Student: The target is a spore cortex-lytic protein from Bacillota: MGAMKPEHLWWALLALILIQTVAGGGDGQARGPGLERARPTAPVHATAADRHLLAWLVYWEARGEPFEGQVAVAAVVLNRVRHPDFPDSIRGVVFQPGQFQPLDTHRYSASAQIPPNIYQAVDLALGGSDPSMGALFFYNPRLTRNPSFWAGRPVVRKIGNHVFTR

The starting design is an 89-residue minibinder: MAKEILEIFKKAGYDPDKFDSEKFVDDLFKDSKDIPLEELVVPVLIALEAMEFILTEDGPDDNEEHRKFLENIIRIKELVYKKVAELLQ

The predicted pose of the binder on its target:
Amino acid sequence: MGAMKPEHLWWALLALILIQTVAGGGDGQARGPGLERARPTAPVHATAADRHLLAWLVYWEARGEPFEGQVAVAAVVLNRVRHPDFPDSIRGVVFQPGQFQPLDTHRYSASAQIPPNIYQAVDLALGGSDPSMGALFFYNPRLTRNPSFWAGRPVVRKIGNHVFTR
Amino acid sequence: MAKEILEIFKKAGYDPDKFDSEKFVDDLFKDSKDIPLEELVVPVLIALEAMEFILTEDGPDDNEEHRKFLENIIRIKELVYKKVAELLQ
């Protein structure tokens, strides 16, 4: 084995991270904060209706954003589902009053046709990808009606036109 | 933990001065074209995001190798998402 090939590097690293993630699934022992955030996010069970609803939301919130940003918006919804301060279902989070502007301007329809790339972004987030790095909120600083509210929140990531916060 | 991850990569041949993130991602997808896209990219993205978190949380210090490694991890992640977007068009 001379020079490192990309596939060899990835397989070695994936095995290391996956072993640590599986072995780190504790049964009550305290863990360092970094290791908990390093674990793969457990897949969220989503019905076909849940997947469609999430894709509908991502389309209206992020249709003009880069693909990574679309995955990130989907991931924020799923982060809320897993968080105790939010509803524990995709439907509950999406329809939480006052949280998502598309519900104010667009009526959800279970028959809405949504572009395939939006479904791909949703499916990556459902599989555990989270480019927002655990964010619970996002906003567009050019479009927000409440900039002083956002100014005090810690920024986690900026992707496209969105700022992701805790 | 961040030092351990970097040392593993260096033992495997990582060189911060010669690393080409674009070639790395192109080779990853070329060498894995028989793997369904989601089965390839989900574990890769999860690993990259975990490494980014670990490298960020252990904090950049004055170590240039650490900073370059983190920058390369972030760049690879960006390129993977871009490549997925290209393949969906």

Where do they meet?

Tutor: Binder helix 3 lies along the target loop from G127 to M133, and helix 4 covers a patch around target F67. Other binder residues meet the hydrophobic target helix bearing W10, L13, L14 and I17. All structures and binding changes here come from a computational model of the interface, not from measurement.

Student: The first mutant is V44Q+E52P+Y81E. Binder V44 has no steady contact, E52 forms a salt bridge with target R157, and Y81 rests on target F67, E68, V71 and P131. Is it a weaker or stronger partner than the start?

Tutor: Far weaker, the model predicts, and no reliable pose emerges. Proline may disrupt helix 3 while removing the salt bridge, and glutamate would put charge on a largely nonpolar patch beside target E68. Their effects can't be separated.

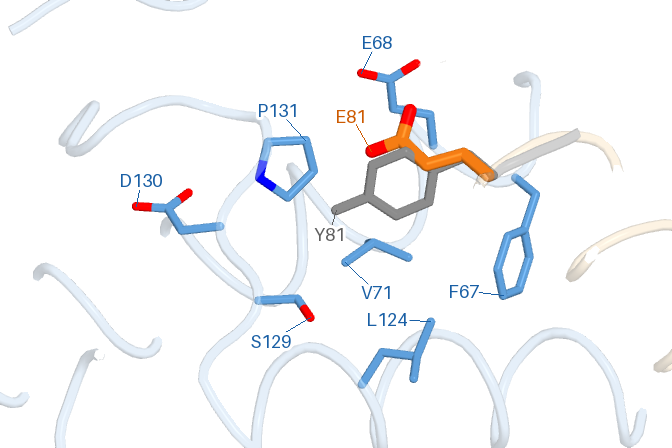
Y81E near target F67, E68, V71 and P131, with the old side chain gray, the new one orange and target residues blue. Here and below, any dashes link polar atoms that lie close in one sampled model; only those that persist from model to model count as bonds in the text.

Student: In P43K+L88I, binder P43 has no regular partner, while L88 touches target F67, N117 and Q120. Is this a stronger or weaker binder than the running best?

Tutor: Much weaker in the prediction, again without a dependable pose. Branched isoleucine might fit that helical site poorly, or losing proline might reshape helix 3.

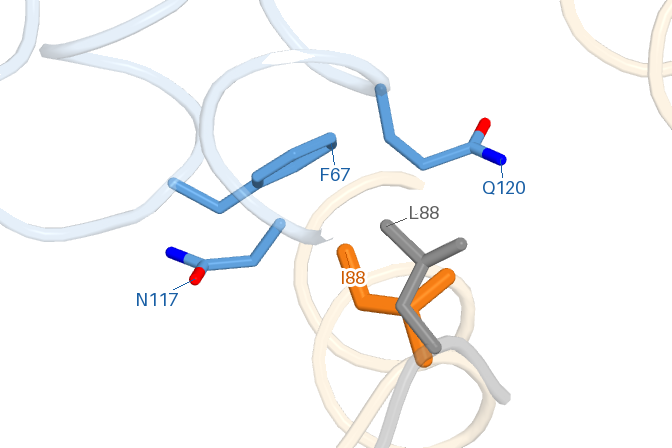
L88I beside target F67, N117 and Q120.

Student: Binder D31, in helix 2, makes no lasting contact. Does D31Q push affinity up or down?

Tutor: Neither direction, as modelled. The pose shifts, glutamine just grazes target P6, and binder L88 leaves target N117. So faint a new contact probably offers little.

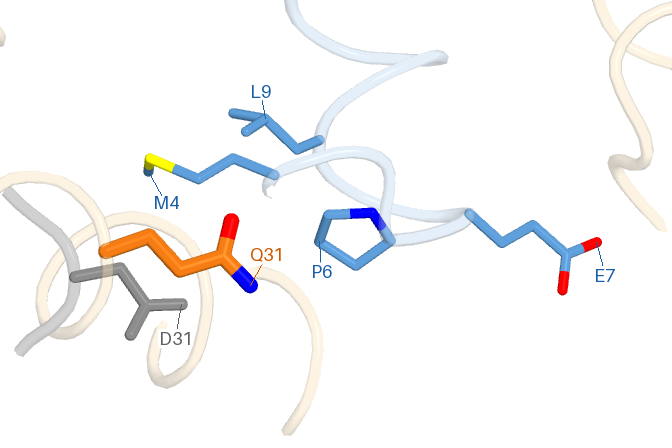
D31Q with target M4, P6, E7 and L9.

Student: Binder F53, in helix 3, lies against target R37 and A38. Would F53Y bind better or worse?

Tutor: About the same, by prediction. Tyrosine keeps target A38 and hydrogen-bonds to the backbone of G34. But the binder shifts, losing contacts with target L35 and L124, which may cancel the gain.

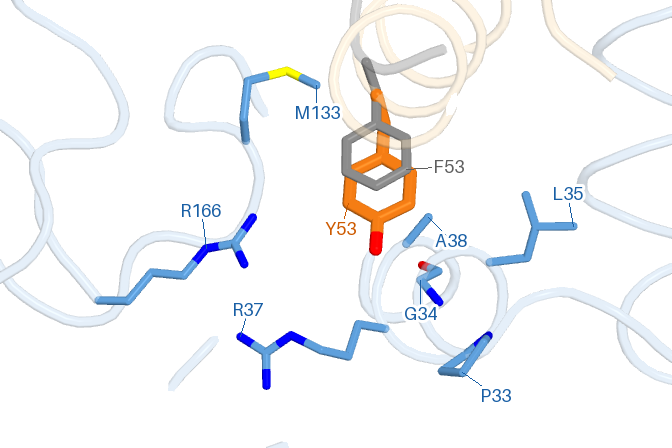
F53Y near target G34, R37 and A38.

Student: In helix 4, binder Y81 covers the target's F67 patch, and V84 also touches F67. Claim: Y81F+V84I and the running best bind about equally. True or false?

Tutor: False; it is predicted to bind far better and becomes the running best. Both residues keep their partners. In the shifted pose, binder E49 gains a hydrogen bond to target S129 and binder K77 a salt bridge to target E68. Dropping the hydroxyl may make the ring cheaper to bury, and isoleucine adds nonpolar surface, though neither mutation can be credited alone.

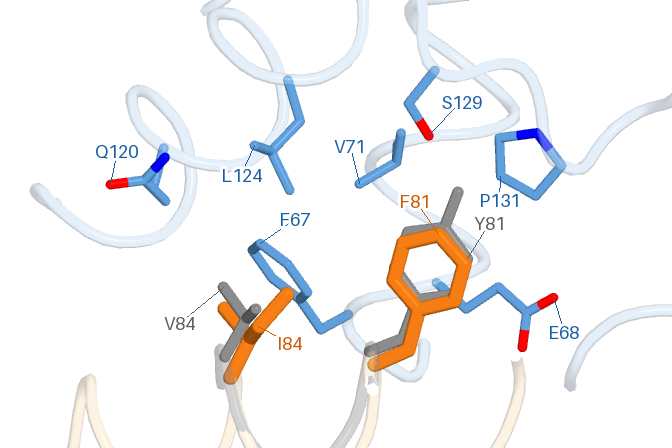
Y81F+V84I against target F67, E68, V71 and P131.

Student: On that background comes D31Q+E38M+K77H. Binder D31, E38 and K77 sit near like charges, target E7, D123 and R157 respectively, though K77 also has its salt bridge. A weaker or stronger partner?

Tutor: Stronger, it appears from the model, and all three are carried forward. Binder Q31 hydrogen-bonds to target H8, M38 lies on target Q120 and L124, and H77 meets target P131. Binder helix 1 also gains packing on target L13 and I17. Less repulsion and more packing plausibly outweigh the lost salt bridge. D31Q alone changed little earlier, so the gain probably depends on the other mutations or the new background.

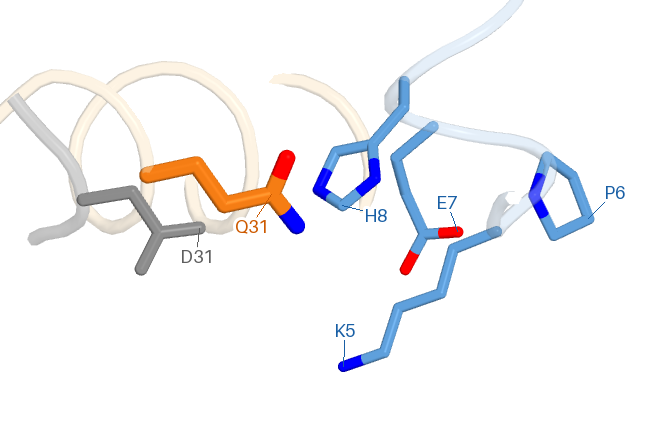
D31Q with target K5, P6, E7 and H8.

Student: Next is Y14F+Q31F+P43K. Binder Y14, in a loop, touches target W10, Q31 bonds to target H8, and P43 still has no steady partner. Stronger or weaker than the running best?

Tutor: Weaker, as computed. Binder F14 moves to target W11 and F31 to target L9, while K43 finds no partner. Helix 1 loses some packing. The missing hydrogen bond or the replaced proline could be responsible.

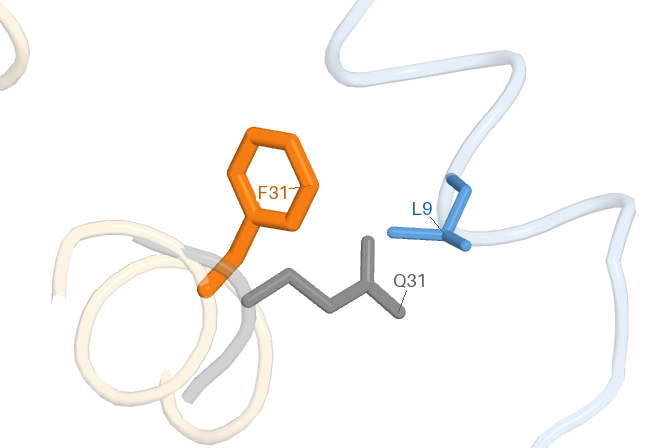
Q31F beside target L9.

Student: Binder F9 nestles among target W10, L13, L14 and I17. Binder E49 hydrogen-bonds to target S129 and the D130 backbone, while E57 has no stable contact. Does F9L+E49L+E57D move affinity up or down?

Tutor: Sharply down in the prediction, and the binder can't be placed with confidence. Leucine cannot make glutamate's side-chain hydrogen bonds, and it offers less surface than phenylalanine, so both regions may suffer.

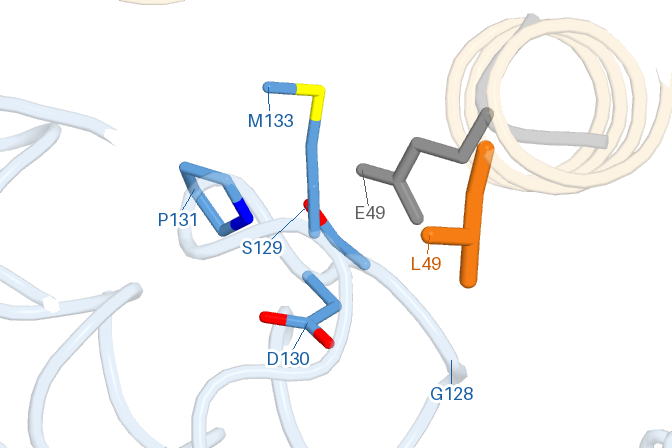
E49L at target S129, D130 and M133.

Student: Binder I5 rests on target I17, and binder L48 brushes target L14. Would I5L+L48E bind better or worse?

Tutor: Far worse is the expectation. Binder E48 does hydrogen-bond to target S129 and the D130 backbone, but L5 hardly reaches I17, and the shifted binder's M38 and L45 come off target L124. New hydrogen bonds may not repay lost packing and an extra acid near target D130.

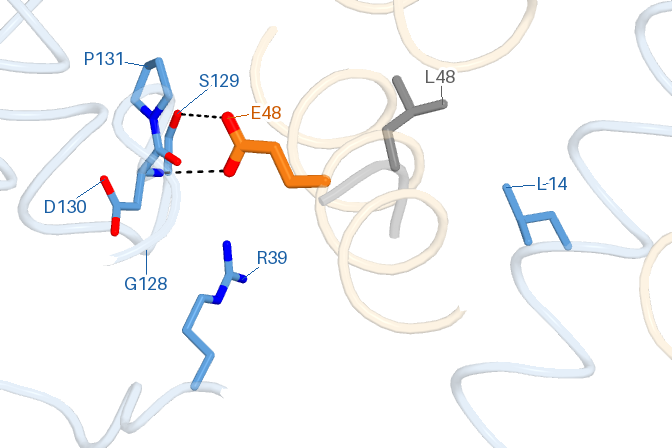
L48E near target L14, S129 and D130.

Student: Binder A12, in helix 1, touches target L9. Claim: A12S binds about as well as the running best. True or false?

Tutor: True, as predicted. Serine only skims target P6 and L13, and binder D27 stops packing against target E7. These contacts may simply contribute little.

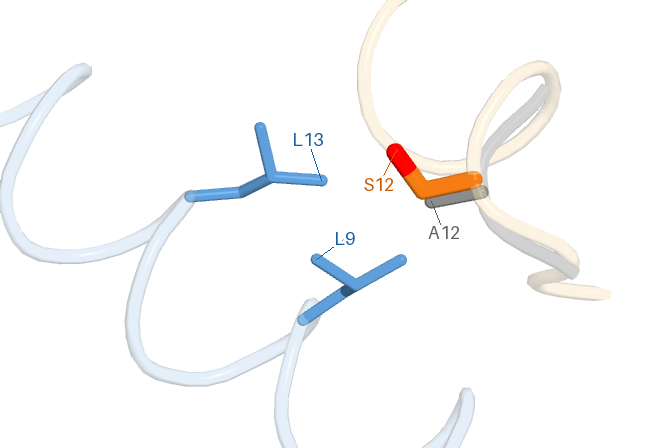
A12S with target L9 and L13.

Student: In I46A+F81Y, binder I46 contacts target L18 and G128, and F81 occupies the target's F67 patch. A weaker or stronger partner?

Tutor: Weaker, the model suggests. Binder A46 touches target P40 instead, Y81 keeps the same neighbours, and helix 1 loses contacts as the pose moves. This fits a patch that prefers a ring without a hydroxyl, but shrinking I46 could equally explain it.

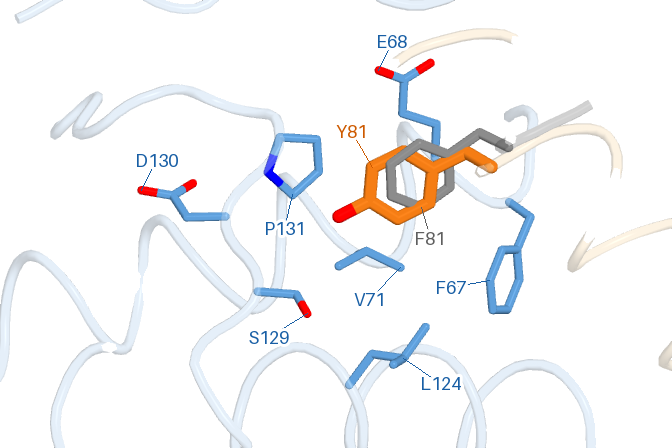
F81Y among target F67, E68, V71 and P131.

Student: Binder D27, in helix 2, presses against the similarly charged target E7. Is D27E stronger or weaker than the running best?

Tutor: Neither; its computed binding is about on par. Binder E27 has no steady contact, and I8 and F9 lose some packing on the target helix, perhaps offset by reduced repulsion. Those same losses occur in Y14F+Q31F+P43K and I46A+F81Y, so they may not explain those results by themselves.

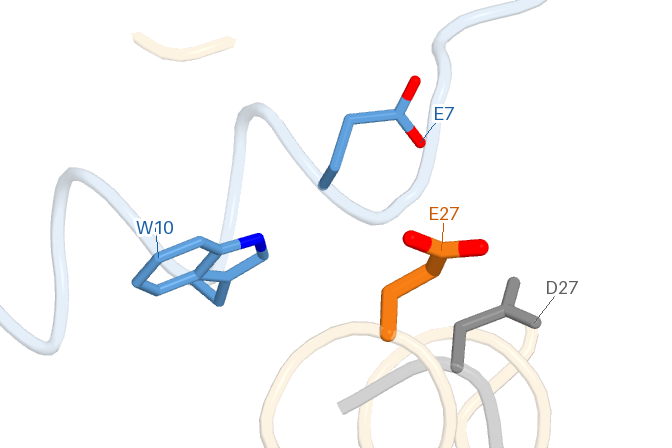
D27E near target E7 and W10.

Student: Binder K23 grazes target E7, while binder E52 touches target M133 and pairs with R157. Does K23R+E52D push affinity up or down?

Tutor: Neither way, in the model. Binder R23 has no settled partner, and D52 keeps both the packing and the salt bridge. A shorter acid seems able to do the same job here.

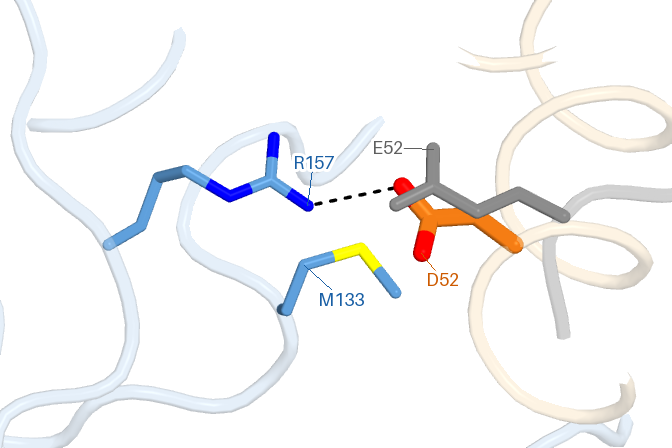
E52D with target M133 and R157.

Student: Now F9M+A12I+E78Y. Binder F9 spans the target helix from W10 to I17, A12 meets target L9, and E78 has no consistent contact. Would it bind better or worse?

Tutor: Much worse, by prediction, with no trustworthy pose. Flexible methionine may replace the ring poorly, and isoleucine may crowd position 12. Both mutants that replace F9 fare badly, though each carries other changes.

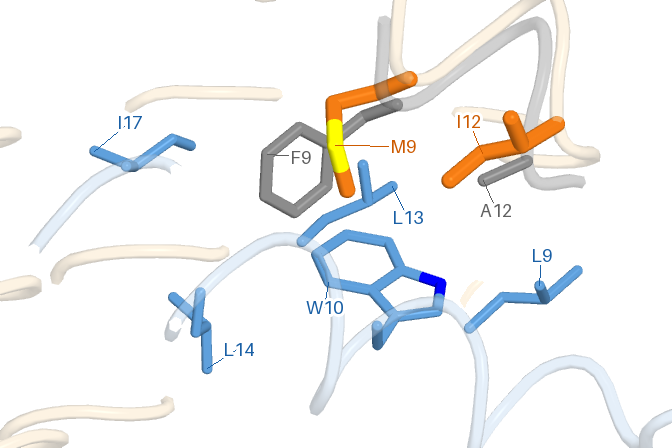
F9M+A12I along target L9, W10, L13, L14 and I17.

Student: Binder E49 engages target S129, D130 and M133, and neighbouring A50 just reaches target R39. Claim: E49D+A50I and the running best bind about equally. True or false?

Tutor: False; modelled binding is far worse. Binder D49 retains the bond to the target's D130 backbone but loses the S129 bond and the packing, while I50 only brushes target I17. Glutamate's reach probably matters here, although the bulk at position 50 may also displace the binder.

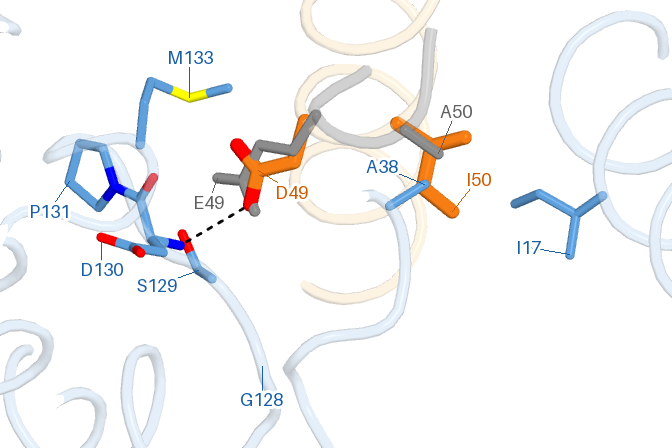
E49D+A50I near target I17, S129, D130 and M133.

Student: Binder V42, in helix 3, lightly touches target L124 and G127. Is V42L a weaker or stronger partner?

Tutor: Stronger, the prediction says, and it becomes the running best. Leucine settles against target L124, G127 and S129, its extra length apparently filling space that valine leaves open. Binder L37 takes over target Q120 and L124 from M38, and binder L28 gains contact with target E7.

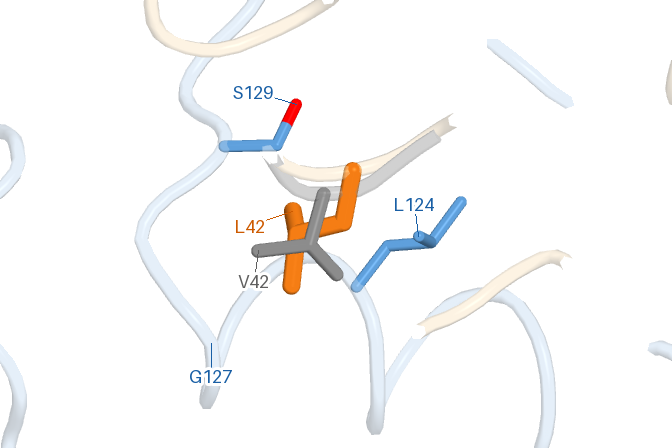
V42L with target L124, G127 and S129.

Student: In I8V+P43F+A85F, the original binder residues make only glancing contact with target L13, L18 and F67 respectively. Stronger or weaker than the running best?

Tutor: Far weaker, as computed. Binder F85 does pack against target F67, but V8 and F43 hold no contact, and the shift pulls binder F9 off target I17 and binder L37 off target Q120. Every mutant replacing P43 loses ground, hinting that the proline shapes the binder, though none tests it alone.

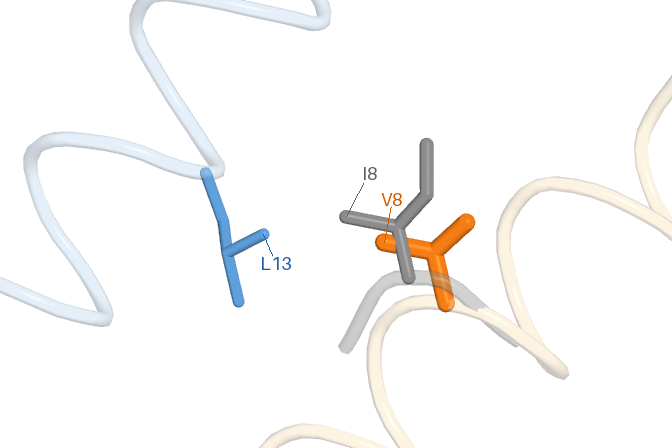
I8V beside target L13.

Student: Which design is best overall?

Tutor: The one carrying D31Q+E38M+V42L+K77H+Y81F+V84I. It is predicted to bind far better than the start, with a confidently modelled interface: MAKEILEIFKKAGYDPDKFDSEKFVDDLFKQSKDIPLMELVLPVLIALEAMEFILTEDGPDDNEEHRKFLENIIRIHELVFKKIAELLQ

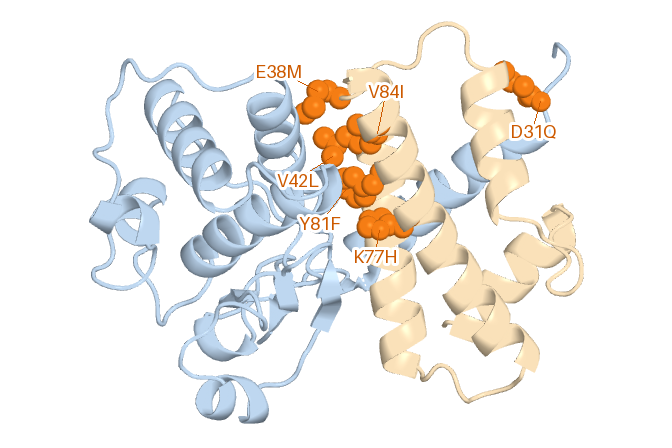
The final complex, with the target pale blue, the binder pale orange and side chains that differ from the start as orange spheres.

Student: So what does this target want from a binder?

Tutor: The predictions favor nonpolar packing around a few polar anchors. Binder F81, I84 and L88 cover the target's F67 patch. Leucine at binder position 42, the only gain traced to a single mutation, joins L37 and L45 on target L124. Binder F9 and F24 offer rings to the target's W10 helix, with I46 against target L18.

For anchors, they favor glutamate at binder position 49, reaching target S129 and the D130 backbone, and an acid of either length at 52, facing target R157. Largely uncharged residues at binder 31, 38 and 77 are favored as a group over charges matching their target neighbours.

They disfavor replacing binder F9, P43 or E49, shrinking I46, adding an acid at 48 or 81, and putting proline at 52. Each of those warnings comes from combined mutations, so the responsible change remains an inference.